# Redesigning a nanobody against the flagellar protein FlgN

The target is the flagellar protein FlgN from Spirochaetota: MDPRTEFVMKLENNLRTGIEVLAELISSQKRMYQAVVARDWVAVQEESDLLRTFTENFQDYESRRKVLLSSYAASHPGLTANAVFYTVSCTFSGEDRDRLNALYRENRRLLVVSKSENDALNRYVVNAKHIVSGILETIVPARKNKIYTRKGAIAQTASECLVVNRSF

The starting nanobody, numbered sequentially along its chain: DVQLVESGGGLVQPGGSLRLSCAASGDTFSLLSMGWYRQAPGKQRELVATINSYGYTYYADSVKGRFTISRDNAKNTVYLQMNSLRPEDTAVYYCNARLLLGGGDTPDYWGQGTLVTVSS

Computed backbone of the complex, before any changes:
């Protein structure tokens, strides 16, 4: 297979997977919000676990995309090692460029949606902070050195579940 | 393992409609991200639409406004309603399922495909 065609296929697959993972992340954020409102603490724990999983998955696909872009740029004299997505996609023509750009725009749109969902949940928790925040920390207290927490326990539980937005 | 069986393809005139169905086996359907892909002769397989377990949908620009993806978790089935069909929609349509909880090497499951032909 032509190396350019192989690269386009790999990048498209990465972007498609990013959309799917972000969609699951956003769906879990919405279920988390409803569980908190309903005071369903079993569901809150289950959604917290799913949020963590999808956040890590998205971070992995983001890292893989950065590697793909930098590897492509390194082998193409007209590109720098820090080439951004659109700089790379502009080296392709027609349908390939349009498909890559459409997938990338949807990834970006879903990142904004996820950030909005995080902000809404965080605002709700802060406004009810005395009881709801205490309950959430009781349910998910040991994540700091035991699970996937890199920032320690001082972050809001909902904020830790949205690490993806921080690493964007 | 998940097995996927598509149905509903056929020959239709431009402007016509078809509804594709994909029946999934197994007890993990509610956890799956489902999608439809298509491959026209001489082209690479391309994404048409996806739907996640919560009902979020994504559509390729070429089909947006004409195609609707939906799922019925009780029947383990995903649908693609195709309206205002054009000759360029002619392709083999594949159902796809992914279990995204696994991360990294997330398995893709594919159906055998169903042919849609749009010609006058």
């Amino acid at each position: 297979m032509d190396p350019r065609t192989e690269f386009v296929m790999k990048l498209e697959n990465n972007l498609r997977t990013g959309i799917e993972v972000l969609a699951e992340l956003i769906s879990s954020q919405k279920r988390m919000y409803q569980a908190v409102v309903a005071r369903d603490w079993v569901a809150v724990q289950e959604e917290s676990d799913l949020l963590r999983t999808f956040t890590e998955n998205f971070q992995d696909y983001e890292s893989r995309r950065k590697v793909l872009l930098s590897s492509y740029a390194a082998s193409h004299p007209g590109l720098t090692a820090n080439a951004v997505f659109y700089t790379v996609s502009c080296t392709f023509s027609g349908e390939d460029r349009d498909r890559l750009n459409a997938l990338y725009r949807e990834n970006r749109r879903l990142l904004v949606v996820s950030k909005s969902e995080n902000d809404a949940l965080n605002r709700y928790v802060v406004n009810a902070k005395h009881i709801v925040s205490g309950i959430l920390e009781t349910i998910v207290p040991a994540r700091k050195n035991k699970i996937y927490t890199r920032k320690g326990a001082i972050a809001q539980t909902a904020s830790e579940c949205l690490v993806v937005n921080r690493s964007f | 393992d998940v097995q996927l069986v598509e149905s509903g393809g056929g020959l239709v005139q431009p402007g016509g409609s078809l509804r594709l169905s994909c029946a999934a086996s197994g007890d993990t359907f509610s956890l799956l991200s489902m999608g439809w892909y298509r491959q026209a002769p001489g082209k690479q397989r391309e994404l048409v639409a996806t739907i996640n377990s919560y009902g979020y949908t994504y559509y390729a620009d070429s089909v947006k406004g004409r195609f609707t993806i939906s799922r019925d978790n009780a029947k383990n089935t995903v649908y693609l309603q195709m309206n205002s069909l054009r000759p360029e929609d002619t392709a083999v349509y594949y159902c796809n399922a992914r279990l995204l909880l696994g991360g990294g090497d997330t398995p893709d499951y594919w159906g055998q495909g169903t042919l849609v032909t749009v010609s006058s």

All structures and binding effects described here are computed, and none has been measured.

## 1. Arg98→Lys

In our computational screen, Arg98→Lys is predicted to weaken binding sharply. The binder's Arg98, in CDR3, lies against the target's Arg16 and Thr17, hydrogen-bonds to Thr17 and forms a salt bridge with Glu20. With lysine, the model finds no reliable binding arrangement. The charge is the same, so arginine's flat, multi-donor tip is probably what matters. The starting design remains the incumbent.

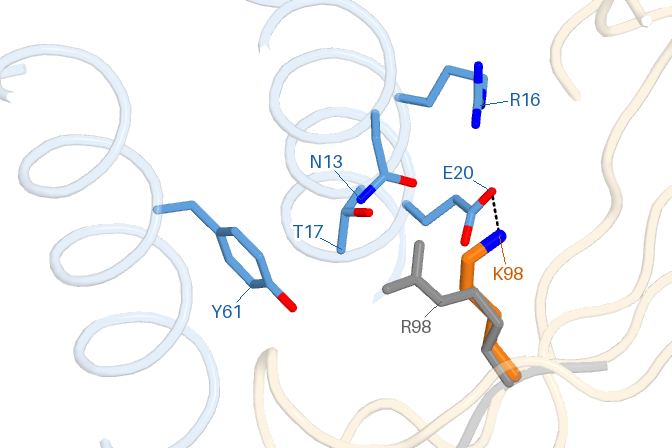
Arg98→Lys near the target's Arg16, Thr17 and Glu20, with the old side chain gray, the new one orange and target residues blue. The close-ups each come from a single predicted structure, whose polar contacts are dashed; the text follows the consensus of the predictions, so the two can differ.

## 2. Leu101→Phe

Where Leu101→Phe is made, predicted affinity slips. Both side chains reach from CDR3 to the target's Phe54. Elsewhere, the binder's Asn52 and Tyr56 lose hydrogen bonds to the target's Ser27 and Arg109, while other contacts appear. The ring may be an awkward fit, though the contacts give no clear cause. Leucine stays.

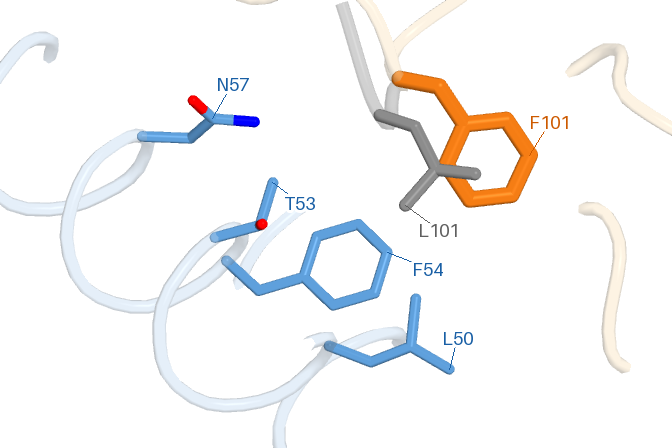
Leu101→Phe beside the target's Leu50, Thr53, Phe54 and Asn57.

## 3. Tyr56→Phe + Arg98→Ser

The Tyr56→Phe + Arg98→Ser variant is expected to bind far more weakly than the incumbent, and it has no dependable modelled pose. In CDR2, Tyr56 rests on the target's Ala23 and Leu110 and hydrogen-bonds to Glu106 and Arg109. Phenylalanine lacks its hydroxyl, and serine lacks Arg98's reach and charge. Either could be responsible, and neither is kept.

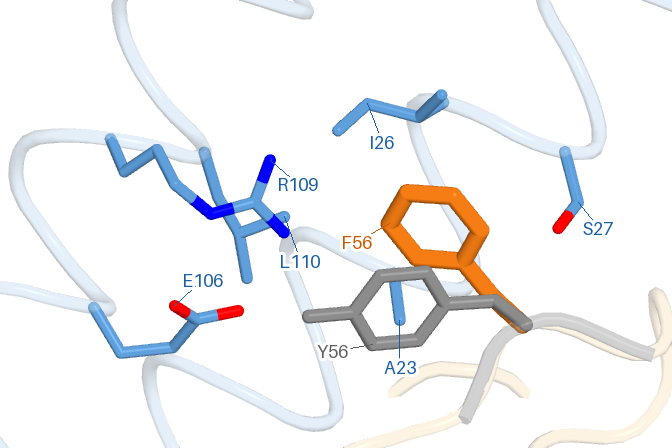
Tyr56→Phe, laid onto the earlier pose, near the target's Ala23, Glu106, Arg109 and Leu110.

## 4. Tyr54→Gly

Our screen predicts that Tyr54→Gly strengthens binding. This CDR2 tyrosine leans on the target's Ser27 and Arg31, whereas glycine only grazes Ser27. A salt bridge from the binder's Lys43 to the target's Glu95 also disappears, so the contacts do not explain the gain. Perhaps glycine lets the loop turn more comfortably. This design becomes the incumbent.

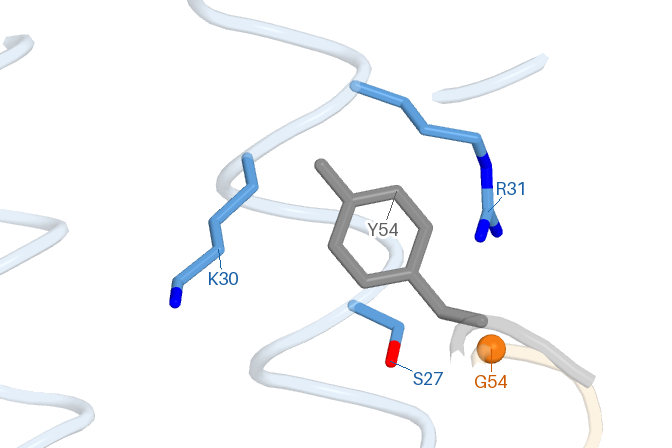
Tyr54→Gly beside the target's Ser27, Lys30 and Arg31.

## 5. Arg98→Tyr + Leu100→Gly

With Arg98→Tyr + Leu100→Gly, computed affinity falls steeply. In the incumbent, Arg98 holds the target's Thr17 and Glu20, while neighboring Leu100 covers Glu20 and Val21. The variant docks differently: Tyr98 meets the target's Glu62 and Lys66, and Gly100 finds no lasting partner. Removing both side chains apparently leaves too little to hold CDR3 at its site. Both changes are dropped.

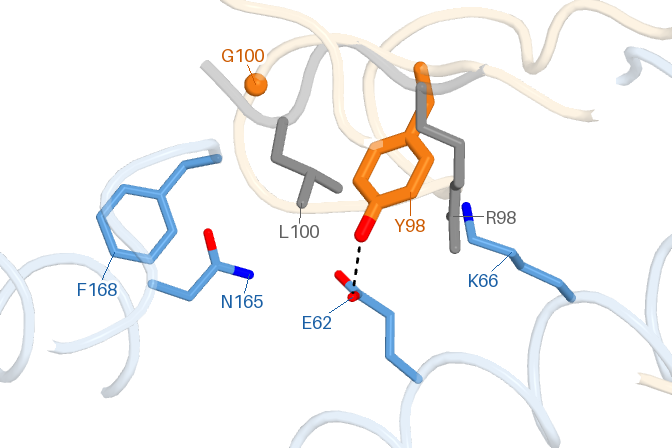
Arg98→Tyr + Leu100→Gly, with the old binder laid onto the new pose, near the target's Glu62, Lys66, Asn165 and Phe168.

## 6. Gly54→Tyr + Leu101→Gly

The Gly54→Tyr + Leu101→Gly variant is expected to bind much less tightly than the incumbent. The restored tyrosine returns to the target's Ser27 and Arg31, but Gly101 gives up leucine's hydrophobic contact with the target's Phe54 and merely brushes Asn57. The tyrosine undoes an earlier gain, and losing leucine plausibly adds to the cost. The incumbent stands.

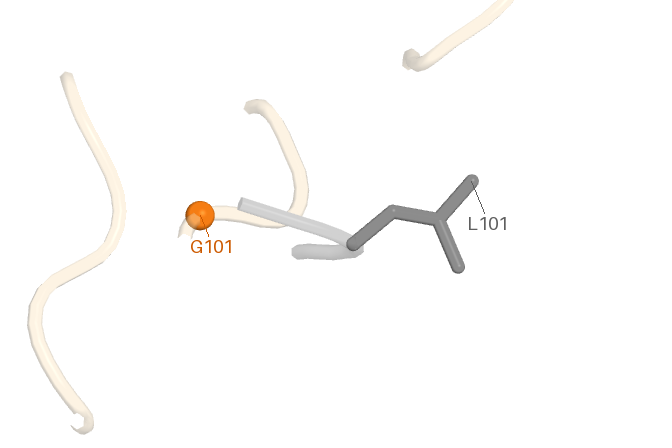
Leu101→Gly, with the old binder laid onto the new pose and no target residue near enough to draw.

## 7. Tyr58→Phe + Asp105→Tyr

In the screen, Tyr58→Phe + Asp105→Tyr is predicted to weaken binding. Phe58 in CDR2 keeps the tyrosine's packing against the target's Ile19, Leu103 and Glu106. In CDR3, Tyr105 trades aspartate's salt bridge with the target's Arg64 for contact with Tyr61. The lost charge pair is the likelier cause, although neither change is tested alone. The pair is discarded.

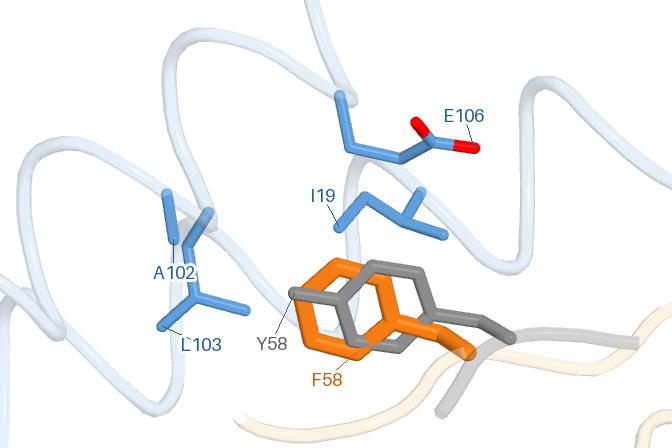
Tyr58→Phe beside the target's Ile19, Ala102, Leu103 and Glu106.

## 8. Asn52→Asp + Gly103→Arg

Where Asn52→Asp + Gly103→Arg is introduced, modelled affinity drops. Asp52 in CDR2 still hydrogen-bonds to the target's Ser27, but it loses asparagine's bond to the Ala23 backbone and puts a negative charge beside Glu24. In CDR3, Arg103 forms a salt bridge with the target's Glu56, where glycine only skimmed Asn57. Repulsion at Glu24 may outweigh that new bridge. Neither change carries forward.

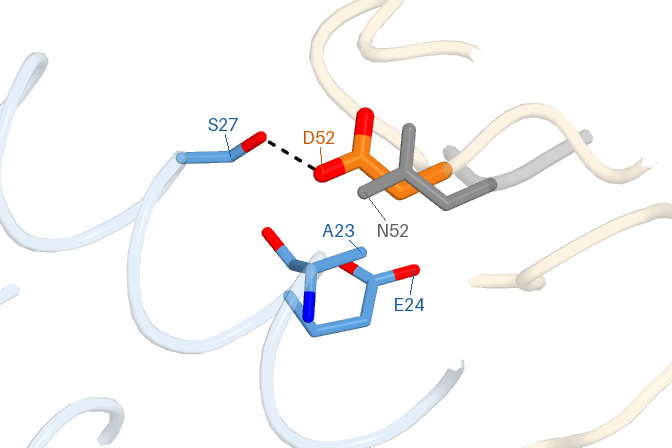
Asn52→Asp beside the target's Ala23, Glu24 and Ser27.

## 9. Tyr58→Arg

The Tyr58→Arg variant is predicted to show weaker binding than the incumbent. Tyrosine sits against the target's Ile19, Leu103 and Glu106, while arginine hardly reaches Ile19 or Glu106. The binder's Tyr56 also loses its hydrogen bond to Glu106. Despite the nearby acid, this largely hydrophobic patch seems to prefer a ring to a positive charge. Tyr58 stays.

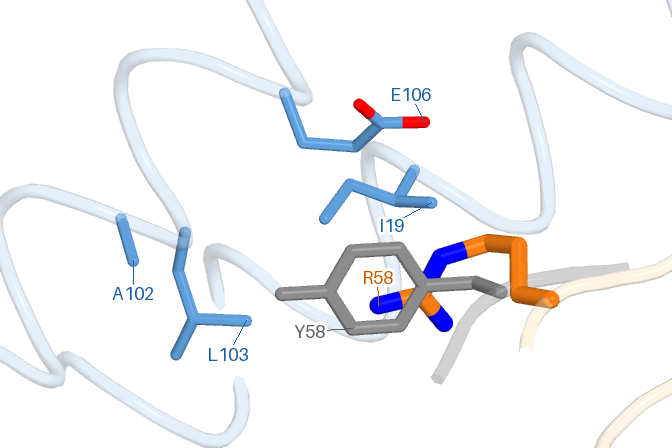
Tyr58→Arg beside the target's Ile19, Ala102, Leu103 and Glu106.

## 10. Gly54→His

Our screen predicts weaker binding for Gly54→His. Histidine restores packing against the target's Ser27 and Arg31 and adds a hydrogen bond to Arg31. Yet, like tyrosine, it fares worse than glycine, which suggests that a ring here costs more in loop strain or crowding than its contacts repay. Glycine stays.

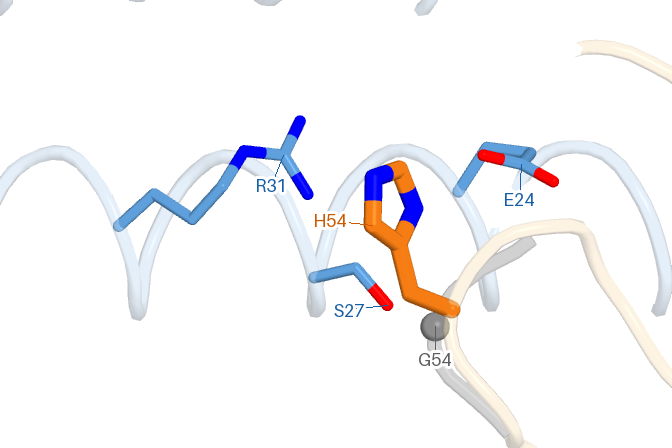
Gly54→His beside the target's Glu24, Ser27 and Arg31.

## 11. Leu101→Pro

With Leu101→Pro, predicted affinity declines. Proline still meets the target's Phe54, but the binder's adjacent Leu100 loses its contact with the target's Val21 and its backbone hydrogen bond to Asn57. Proline's restricted backbone probably pulls this stretch of CDR3 out of position. The incumbent is unchanged.

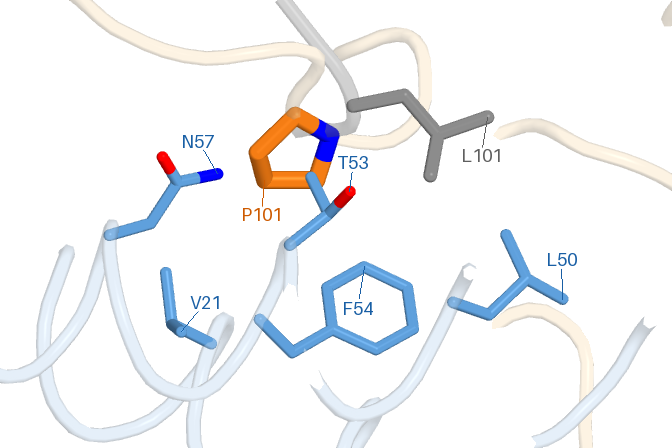
Leu101→Pro beside the target's Val21, Leu50, Thr53, Phe54 and Asn57.

## 12. Leu101→Phe + Asp105→Leu

The Leu101→Phe + Asp105→Leu variant is expected to bind far more weakly than the incumbent. Phe101 leaves the target's Phe54 and only brushes Thr53 and Asn57. Leu105 cannot form aspartate's salt bridge with the target's Arg64 and makes just glancing contact with it and Tyr61. CDR3 seems to loosen at two points at once, and both changes are set aside.

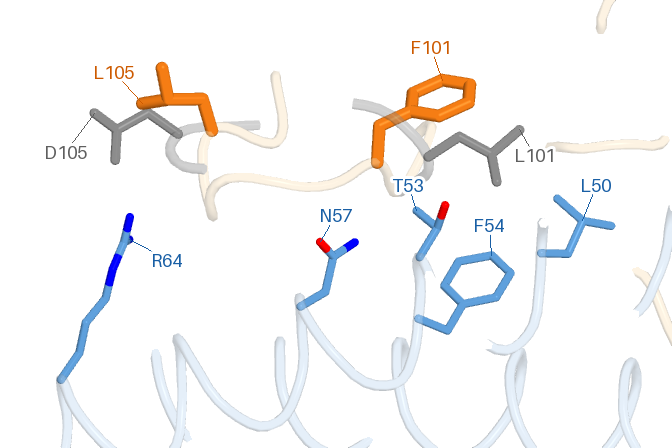
Leu101→Phe + Asp105→Leu near the target's Thr53, Phe54, Asn57 and Arg64.

## 13. Gly54→Pro + Arg98→Ala

In the screen, Gly54→Pro + Arg98→Ala is predicted to weaken binding severely, leaving no trustworthy pose. Proline stiffens CDR2 near the target's Ser27, and alanine cannot make Arg98's polar contacts with Thr17 and Glu20. Lysine at position 98 was enough to unsettle the complex, so alanine is a strong suspect, but proline may contribute. Neither is kept.

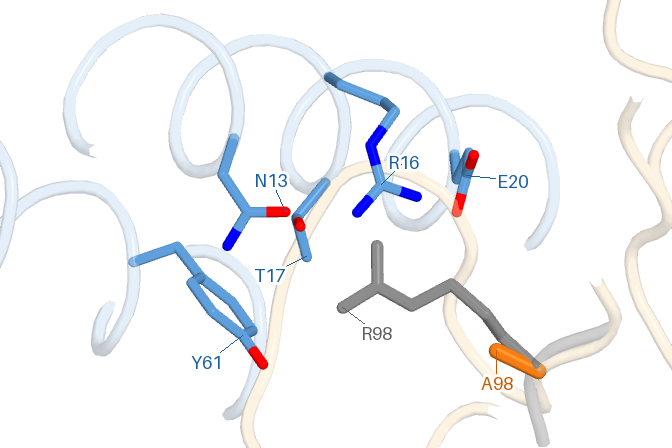
Arg98→Ala, laid onto the earlier pose, near the target's Asn13, Arg16, Thr17 and Glu20.

## 14. Tyr56→Ser + Leu101→Pro

Where Tyr56→Ser + Leu101→Pro is made, computed affinity plunges and no convincing pose emerges. Pro101 alone cost less and left the binder docked, which implicates the added serine. It is presumably too short to cover the target's Ala23 and Leu110 or reach Glu106 and Arg109 as tyrosine does. The incumbent holds.

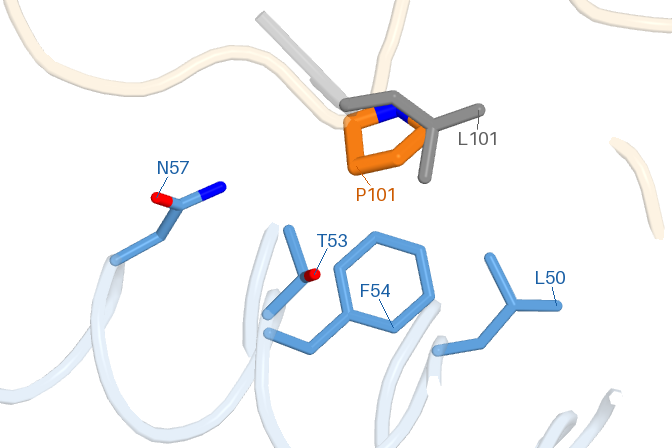
Leu101→Pro near the target's Leu50, Thr53, Phe54 and Asn57.

## 15. Ser53→Arg + Pro107→Glu

The Ser53→Arg + Pro107→Glu variant is expected to show stronger binding than the incumbent. Ser53 in CDR2 hydrogen-bonds to the target's Glu24, whereas arginine lies along that side chain and forms a salt bridge with it. The binder's Ser33 also gains hydrogen bonds to the target's Arg16 and Glu20. Position 107 in CDR3 has no stable target contact before or after. The new charge pair is the natural explanation, though an indirect effect of Glu107 is possible. Both changes enter the incumbent.

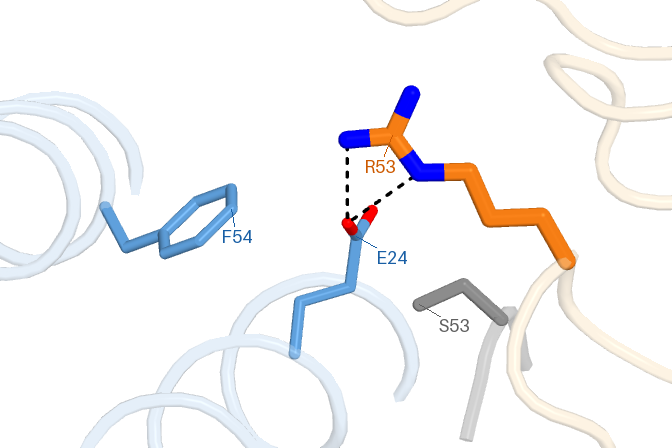
Ser53→Arg beside the target's Glu24 and Phe54.

## 16. Thr50→Val + Gly104→Ala

Our screen predicts that Thr50→Val + Gly104→Ala strengthens binding. In CDR2, valine replaces threonine's hydroxyl with a methyl, keeping contact with the target's Arg16 and adding Glu20. In CDR3, Ala104 nestles against the target's Asp60, Tyr61 and Arg64, and its backbone hydrogen bond goes to Asp60 where glycine's went to Arg64. Both changes plausibly fill small gaps, and their shares cannot be separated. This design is the new incumbent.

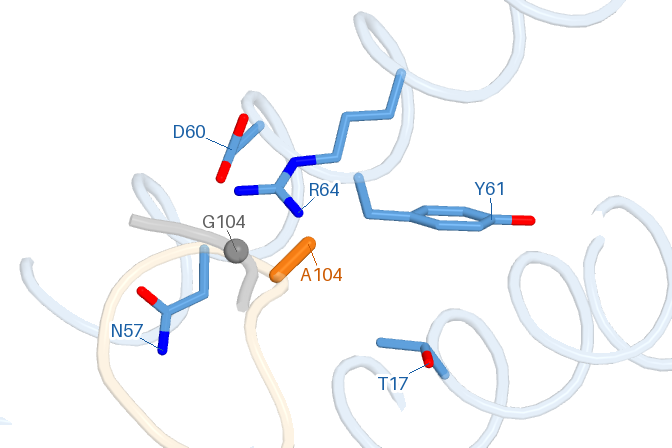
Gly104→Ala beside the target's Asn57, Asp60, Tyr61 and Arg64.

## 17. Leu100→Lys + Asp105→Trp

With Leu100→Lys + Asp105→Trp, predicted affinity slips. Leucine rests on the target's Glu20, but lysine only skims Glu24, Phe54 and Asn57. Tryptophan gives up the salt bridge with the target's Arg64 and settles on Thr17 and Glu20, while the binder's Ala104 loses its hold on Asp60. The loop appears to rearrange at the expense of useful contacts. Neither change is kept.

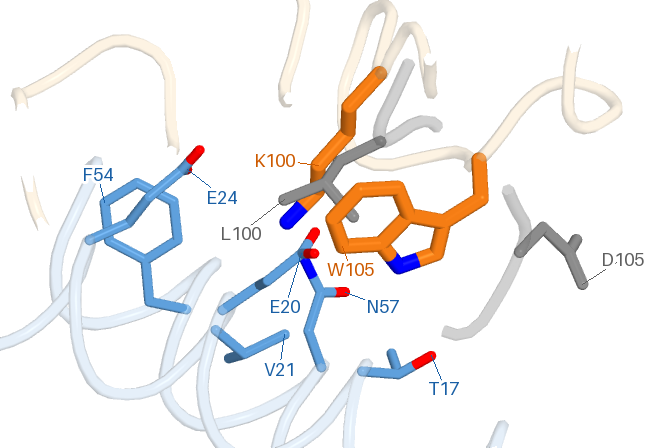
Leu100→Lys + Asp105→Trp, with the old binder laid onto the new pose, near the target's Thr17, Glu20, Glu24, Phe54 and Asn57.

## What FlgN wants from a binder

The best design overall is design 16, carrying Thr50→Val + Ser53→Arg + Tyr54→Gly + Gly104→Ala + Pro107→Glu. It is predicted to bind far better than the starting nanobody, with a confidently modelled interface.

Its sequence: DVQLVESGGGLVQPGGSLRLSCAASGDTFSLLSMGWYRQAPGKQRELVAVINRGGYTYYADSVKGRFTISRDNAKNTVYLQMNSLRPEDTAVYYCNARLLLGGADTEDYWGQGTLVTVSS

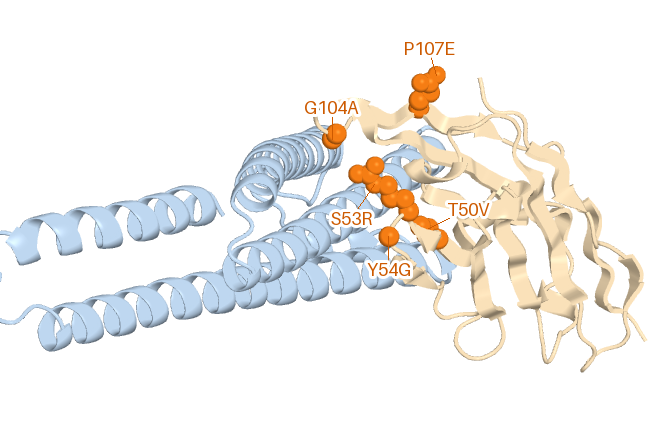
The final complex, with the target pale blue, the binder pale orange and side chains that differ from the start as orange spheres.

On this helical face, the predictions favor arginine at binder position 98, which in the final model lies against the target's Arg16 and hydrogen-bonds to Asn13 and Thr17. Every design replacing it fares far worse, even with lysine. They also favor the aromatic Tyr56 and Tyr58 over the patch formed by the target's Ile19, Ala23, Leu103, Glu106 and Leu110.

Around that core, the predictions favor complementary charges: the binder's Arg53 opposite the target's Glu24, and its Asp105 opposite Arg64. Compact nonpolar side chains suit binder positions 50 and 104, and Leu100 covers the target's Glu20, though all these preferences come from paired changes. Glycine does best at binder position 54. Leucine does best at 101, even though its contact with the target's Phe54 is absent from the final model.

The predictions argue against an acid beside the target's Glu24, and against a ring at binder position 54, arginine at 58, phenylalanine or proline at 101, or a bulky uncharged residue in place of Asp105.